# A nanobody at the helix and strand face of a bacterial acylphosphatase

A tryptophan projecting from a helix was the most distinctive residue of this site on a bacterial acylphosphatase. Two glutamates lay earlier in that helix, and a neighboring strand offered a lysine, a histidine and another tryptophan. The binder was a 118-residue nanobody. All structures were modeled, and all binding outcomes were predictions drawn from those models rather than measurements.

Target sequence: MRRSGKGCCFIVKNSTTDALRVIVSGRVQGVAFRYATQEQAARLGLGGWVRNLPDGRVEAFFTGPKQALEEILAWCWSGPRLASVTKVEHEWRTAESAPGGFRITG

Starting nanobody: QVQLQESGGGLVQAGGSLRLSCAGSGRTSDIFMMAWFRQAPGKEREFVSSILLSSGSAVYRDSVKGRFTIARDNAANAVYLQMNSLKPEDTAVYYCAAFDSRENEEYWGQGTQVTVSS

Predicted complex (target, then binder):
């Protein structure tokens, strides 16, 4: 969303960034998947979050530069050493850029 | 629309090598990643390896690390899977896949059979 500042010398635009939502299936809970995802996201400078789903899958949402999003998508197919990933579903989106890093939310 | 054609499969003895090729045609400019999957009879399709076309960064399933190498040839719109030290457990139909960044679409080839005997 673009924003024009009223009574200001500068036009302030809302920052947007590329985003990527993934759902990871397989033996992906209880194998440090979320912690490994956080480590990878931090190394790539990505924001967002990761959580376990009640059905045994892992869901993550990443924000940042498109090239870094492609890198973490590729990494999700491997996962950490103890994981056995059978499927990665993904969806490209846009999101508002915000400070805050990458968090494990559940 | 992207079309993928695999080649290079066949019958090989355990310990042998094969090189699979996957050539892409059609609208390939938005493809950012290509990958190999495999499916043995009665099993679910499983990931083998992927490569990012922009950087060449590759990912491998743990059971093939050190034996398989994925490579790209962006000028040919192609990827290759060099498979060394093959085991009977590697017997499967190998599928090439391509992932489109713009349309959230996946494209799949028809598959090539790899059979590792003894």
């Amino acid at each position: 969303m673009r924003r024009s500042g009223k009574g200001c010398c500068f036009i302030v635009k809302n920052s947007t960034t590329d985003a990527l939502r993934v759902i990871v299936s397989g033996r992906v809970q209880g194998v440090a998947f979320r912690y490994a995802t956080q480590e990878q996201a931090a190394r790539l400078g990505l924001g967002g979050w990761v959580r376990n789903l009640p059905d045994g899958r892992v869901e993550a949402f990443f924000t940042g530069p498109k090239q870094a999003l492609e890198e973490i998508l590729a990494w999700c197919w491997s996962g950490p050493r103890l994981a056995s990933v059978t499927k990665v579903e993904h969806e490209w989106r846009t999101a508002e850029s915000a400070p805050g890093g990458f968090r494990i939310t559940g | 629309q992207v079309q993928l054609q695999e080649s290079g499969g066949g019958l090989v003895q355990a310990g042998g090598s094969l090189r699979l090729s996957c050539a892409g045609s059609g609208r390939t400019s938005d493809i950012f990643m290509m990958a190999w999957f495999r499916q043995a009879p009665g099993k679910e399709r499983e990931f083998v390896s992927s490569i990012l076309l922009s950087s060449g960064s590759a990912v491998y399933r743990d059971s093939v690390k050190g034996r398989f190498t994925i490579a790209r040839d962006n000028a040919a719109n192609a990827v290759y899977l060099q498979m060394n030290s093959l085991k009977p457990e590697d017997t499967a139909v190998y599928y090439c896949a391509a992932f489109d960044s713009r349309e959230n679409e996946e494209y799949w080839g028809q598959g090539t059979q790899v059979t590792v005997s003894s």

Numbering runs sequentially along each chain, without an antibody scheme. Each variant was built on and compared with the best design so far, called the reference.

Initially, the binder's framework residues F37 and F47 rested against that helix tryptophan, target W77. In the binder's loops, F32 and M33 of CDR1 and L52 and V59 of CDR2 also met the helix, while N104 of CDR3 hydrogen-bonded to the backbone of target W92.

## F32W

Set against the starting design, the F32W variant was predicted to be a much stronger binder. In CDR1, phenylalanine had touched target E70, L73 and W92, whereas tryptophan touched E70, L73 and A74. The pose shifted: binder M33 reached target W77, and framework E44 gained a salt bridge to target R27 and a hydrogen bond to S84. The larger ring may have helped by reseating the whole nanobody. This variant became the reference.

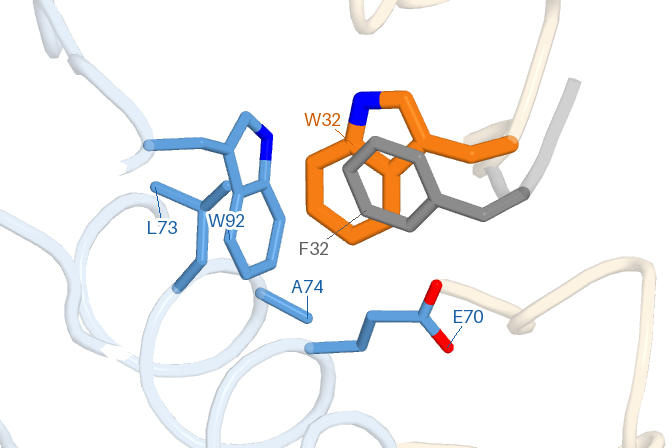
F32W beside target E70, L73, A74 and W92, with the old side chain gray, the new one orange and target residues blue. The close-ups each come from a single predicted structure, whose polar contacts are dashed; a bond that most other predictions lack is treated as absent in the text.

## S57D

In terms of predicted binding, S57D was a long step backward. The CDR2 serine had only grazed target E71, and with aspartate no reliable complex emerged. Repulsion between neighboring carboxylates was a plausible cause.

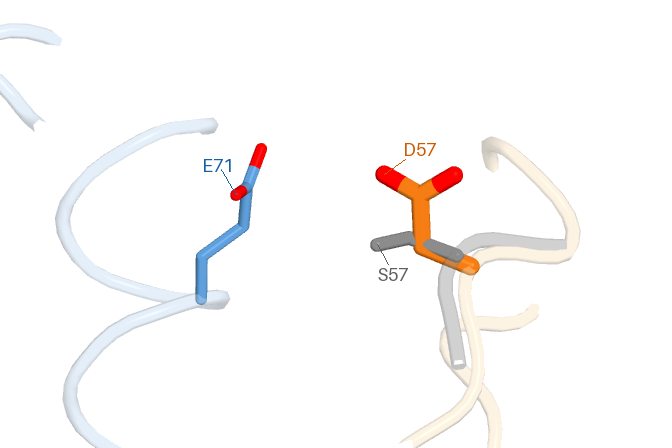
S57D with target E71.

## S54H + F99Y + E106F

The short version for S54H + F99Y + E106F: likely worse binding. In CDR2, H54 brushed target Q67 and E70, where serine had brushed E70. In CDR3, Y99 traded contact with target W77 for packing and a hydrogen bond at H90. F106 stayed on W77 but lost the glutamate's packing and salt bridge with target K87. Binder W32, M33 and E44 also lost contacts, and no single substitution could be blamed.

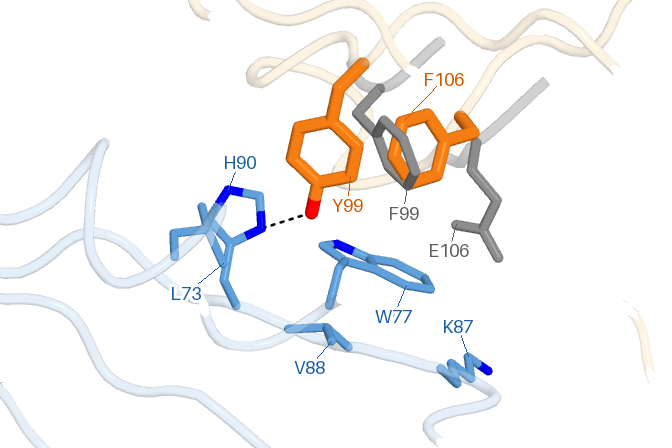
F99Y and E106F with target L73, W77, K87, V88 and H90.

## F99L

Following F99L, the nanobody was expected to bind less tightly. Leucine still lay against target W77, but binder E106 no longer packed on target K87. A branched aliphatic side chain may have matched the flat indole less well than a phenyl ring did.

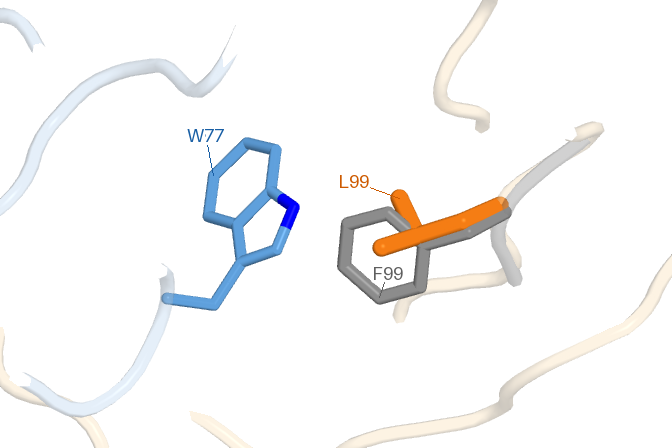
F99L with target W77.

## F99Y + D100E + S101G

Compared with the reference, F99Y + D100E + S101G was predicted to reduce affinity sharply. Binder F99 had contacted target W77, D100 had skimmed H90, and S101 had skimmed H90 and W92. With three consecutive CDR3 residues changed, the model gave no dependable pose from which to separate their effects.

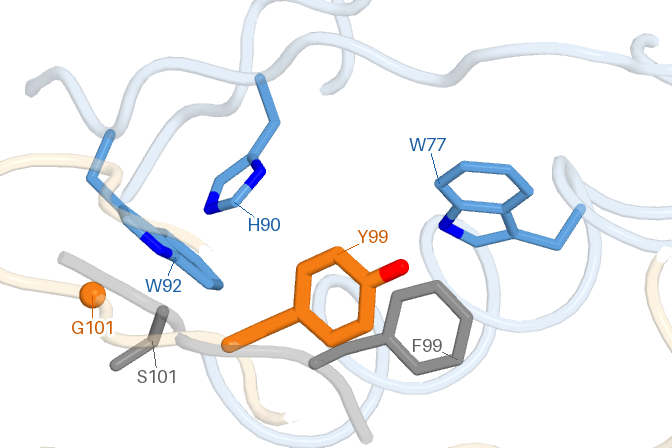
F99Y and S101G with target W77, H90 and W92.

## S101G

With S101G alone, predicted binding fell steeply. Glycine touched target H90 and W92 as lightly as serine had, and binder E106 lost its packing on target K87. These small changes hardly explained so large a drop, although glycine may have made CDR3 too flexible.

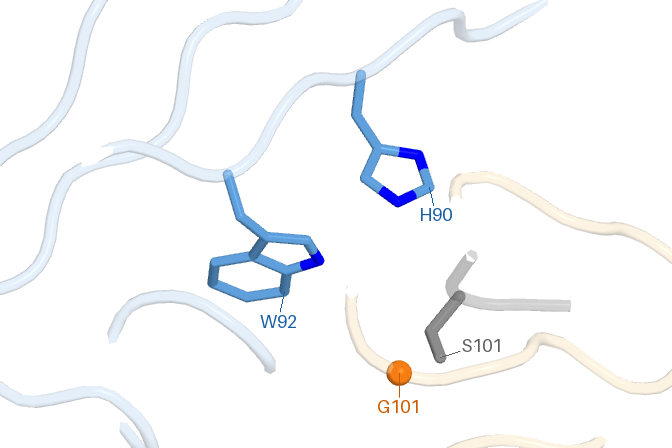
S101G with target H90 and W92.

## E106D

The E106D variant was modeled as a far weaker binder than the reference. Glutamate had lain against target W77 and K87 while forming a salt bridge with the lysine. Aspartate kept the charge but yielded no trustworthy pose, suggesting that the extra methylene supplied necessary reach and packing.

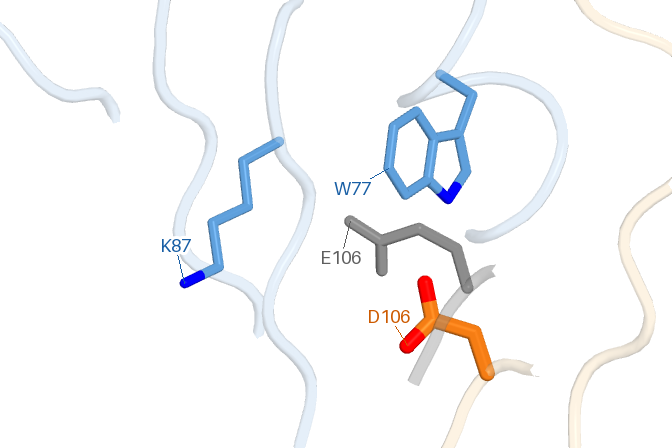
E106D with target W77 and K87.

## F99W

For predicted binding, F99W was a step backward. The larger ring remained on target W77, but the nanobody shifted. Binder V59, Y60 and D62 gained contacts with target A74, S78 and R81, respectively. Meanwhile, binder W32 left A74, M33 left W77, and E44 lost its salt bridge to R27. The added bulk apparently displaced more useful contacts than it created.

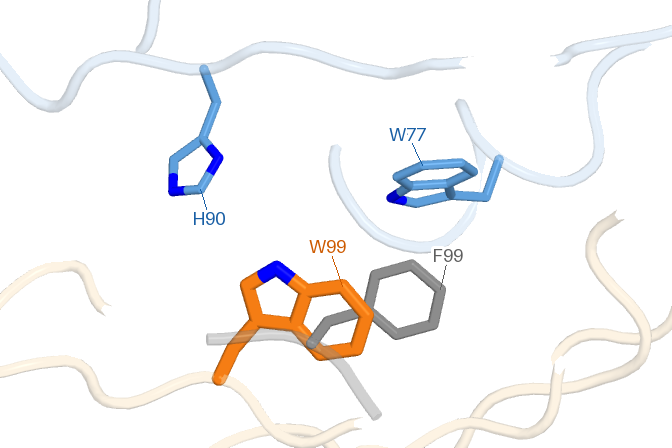
F99W with target W77 and H90.

## V59R

In short, V59R likely meant better binding. The CDR2 valine had scarcely reached target S78, whereas arginine lay against A74 and W75. Binder S57 also gained a hydrogen bond to target E71, and framework R45 gained one to the backbone of T86. These contacts seemingly outweighed the new positive charge's proximity to target R43. The reference now carried F32W + V59R.

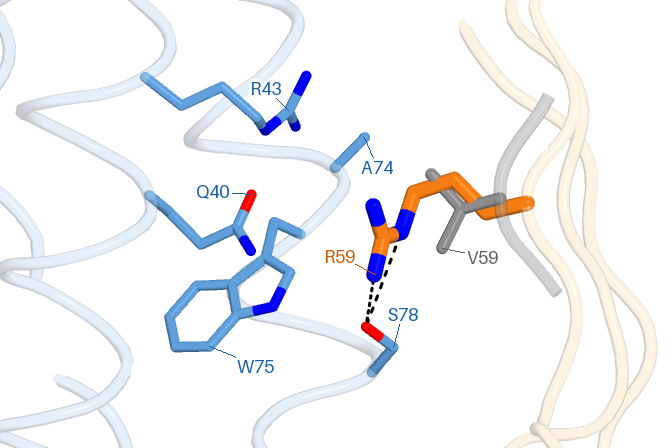
V59R with target Q40, R43, A74, W75 and S78.

## N104L

After N104L, the nanobody was expected to hold the target much less tightly. In the reference, this CDR3 asparagine packed against target E89 and H90 and hydrogen-bonded to both the backbone and side chain of H90. Leucine retained only packing on H90. Though similar in size, it lacked the amide that probably suited this polar stretch of strand.

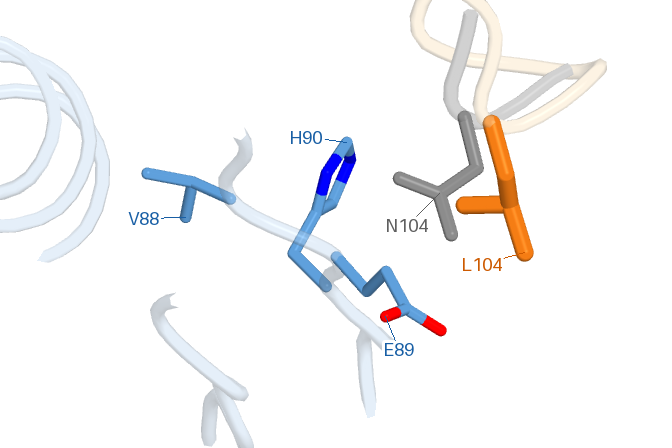
N104L with target V88, E89 and H90.

## R59V + F99R + N104T

R59V + F99R + N104T was predicted to lower affinity greatly, and no credible pose was found. The substitutions removed the binder's arginine from target A74 and W75, its phenyl ring from W77 and its amide from H90. Any of these losses could have contributed.

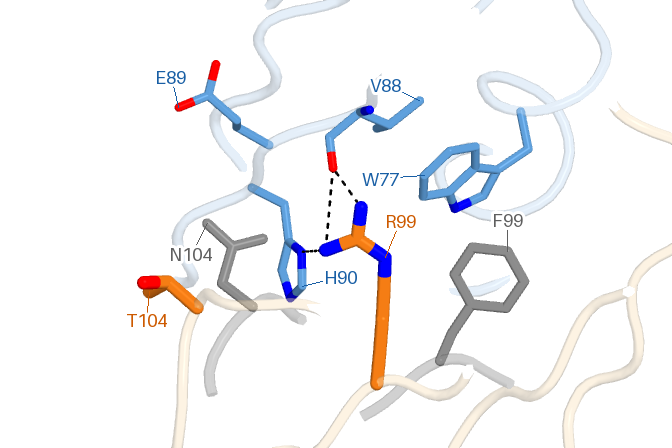
N104T and F99R with target W77, V88, E89 and H90.

## S57N

With S57N, predicted binding stayed about where it was. Asparagine preserved the serine's hydrogen bond to target E71, although binder R45 lost its bond to T86 and L52 lost contact with E71. The contrast with aspartate suggested that a neutral hydrogen-bond donor suited this position. The reference kept serine.

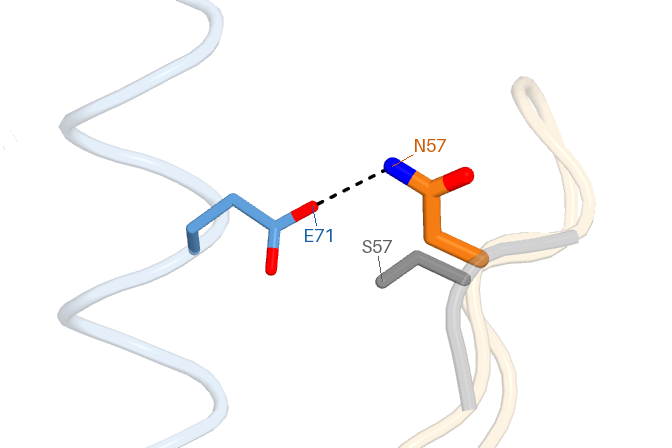
S57N with target E71.

## S57H + R59I + N104Y

Against the reference, the S57H + R59I + N104Y variant was a far weaker binder in the prediction. H57 touched target E71 without the hydrogen bond, I59 kept the packing on A74 and W75, and Y104 touched H90 without asparagine's hydrogen bonds. Binder F47 gained contact with target W77. Packing seemed a poor replacement for the polar contacts, though individual effects remained unresolved.

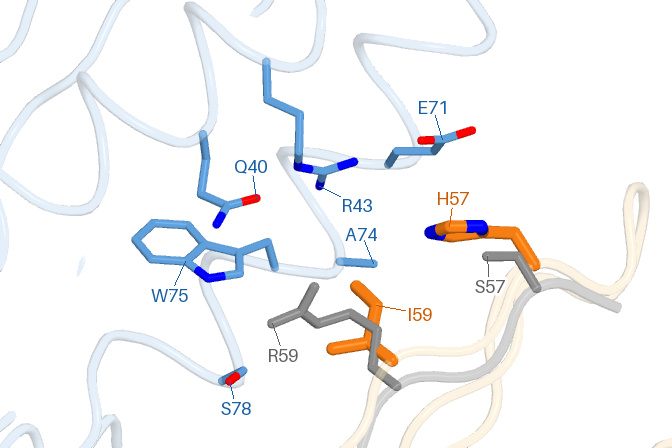
R59I and S57H with target Q40, R43, E71, A74, W75 and S78.

## F99Y

On its own, F99Y was a major setback for predicted binding. Phenylalanine had rested on target W77, but tyrosine produced no reliable complex. Its hydroxyl may have been hard to accommodate there. Together with leucine and tryptophan, this result pointed to a close fit around the phenyl ring.

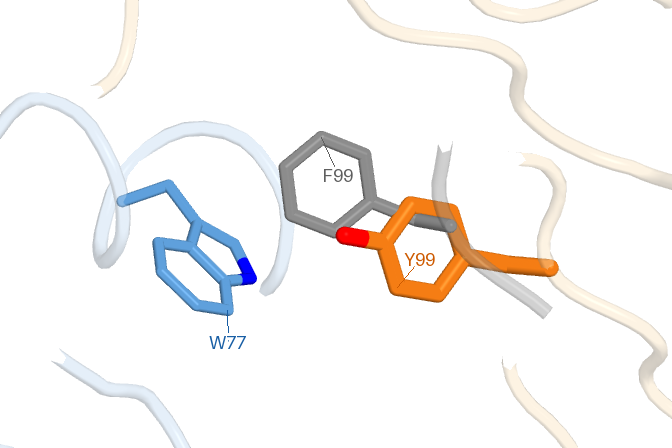
F99Y with target W77.

## E106P

The verdict on E106P: likely much worse binding. Proline still touched target W77 but gave up the packing and salt bridge with K87. Binder W32, M33 and N104 also lost packing on target A74, W77 and H90, respectively. Both the missing charge and proline's constrained backbone could have unsettled the interface.

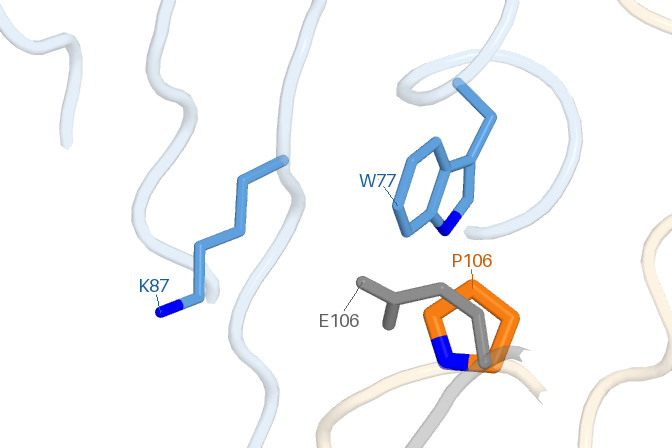
E106P with target W77 and K87.

## W32L + S101D + E105D

Following W32L + S101D + E105D, the nanobody was expected to bind more tightly. L32 contacted target E70 in place of tryptophan's L73 and A74. Where serine had made only glancing contact, D101 formed backbone hydrogen bonds with target H90 and W92, plus another hydrogen bond to W92. Position 105 had no steady target contact before or after.

Binder L52 gained packing and S54 a hydrogen bond at target E70, while E106 lost packing on K87. The new hydrogen bonds offered a plausible explanation, but no substitution was isolated. All three entered the reference.

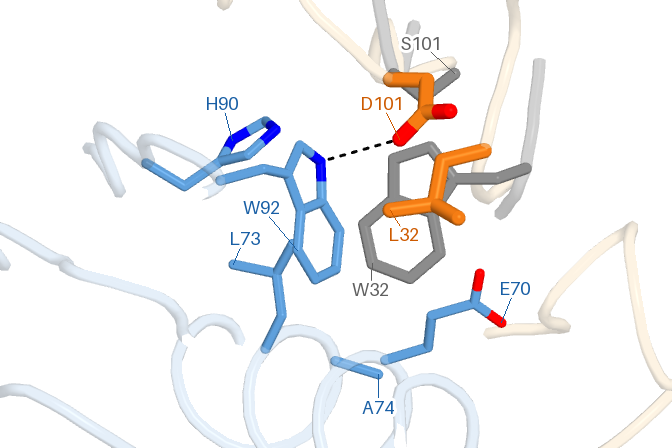
W32L and S101D with target E70, L73, A74, H90 and W92.

## S55T + S57A + E106F

Relative to the reference, S55T + S57A + E106F was predicted to weaken affinity severely, and no dependable pose emerged. Binder S55 had only brushed target E71. Alanine could not make S57's hydrogen bond to E71, nor could phenylalanine make E106's salt bridge to K87, so several losses may have combined.

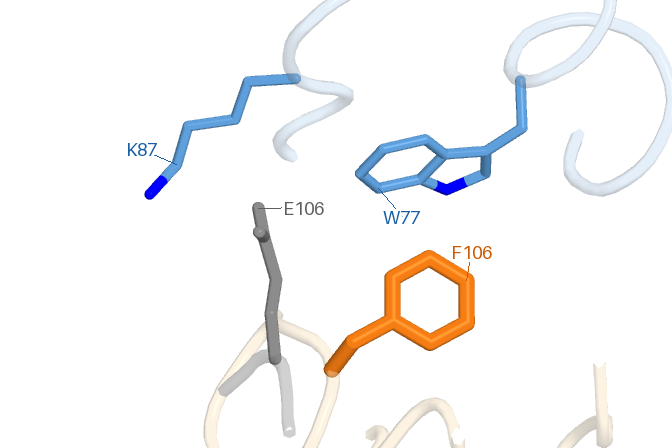
E106F with target W77 and K87.

## What the target favored

The best design differed from the start by F32L + V59R + S101D + E105D. It had a confidently modeled interface and was predicted to bind far better.

Final nanobody: QVQLQESGGGLVQAGGSLRLSCAGSGRTSDILMMAWFRQAPGKEREFVSSILLSSGSARYRDSVKGRFTIARDNAANAVYLQMNSLKPEDTAVYYCAAFDDRENDEYWGQGTQVTVSS

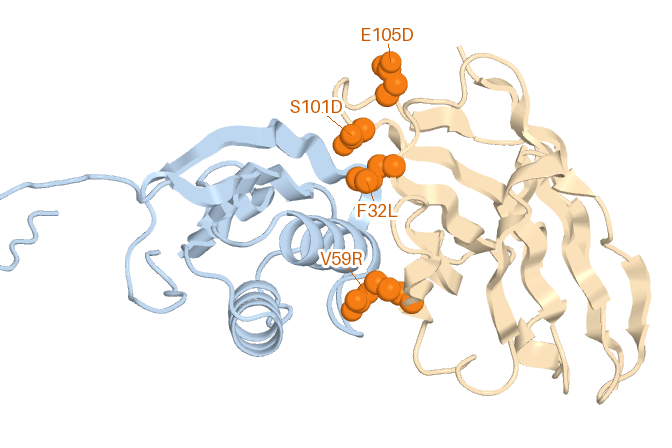
The final complex, with the target pale blue, the binder pale orange and side chains that differ from the start as orange spheres.

Around target W77, the predictions favored packing from binder M33, F37, F99 and E106. Phenylalanine outperformed leucine, tryptophan and tyrosine at 99. Position 106 favored glutamate, long enough to pair with target K87, over aspartate or proline. Nearby, binder E44 paired with target R27, though it was never varied.

Along the target strand, the predictions favored hydrogen-bonding residues: asparagine at binder 104 and, within a combined change, aspartate at 101. Leucine at 104 and glycine at 101 were choices to avoid.

Along the helix, they favored a neutral donor such as serine or asparagine at binder 57, and disfavored a negative charge facing target E71. Arginine suited 59, covering target A74 and W75 and forming a salt bridge with E71 in the final model. Position 32 accepted different hydrophobic residues, with tryptophan beating phenylalanine and leucine serving in the final combination. Overall, the models favored closely fitted packing around the helix tryptophan, with hydrogen bonds and salt bridges preserved on either side.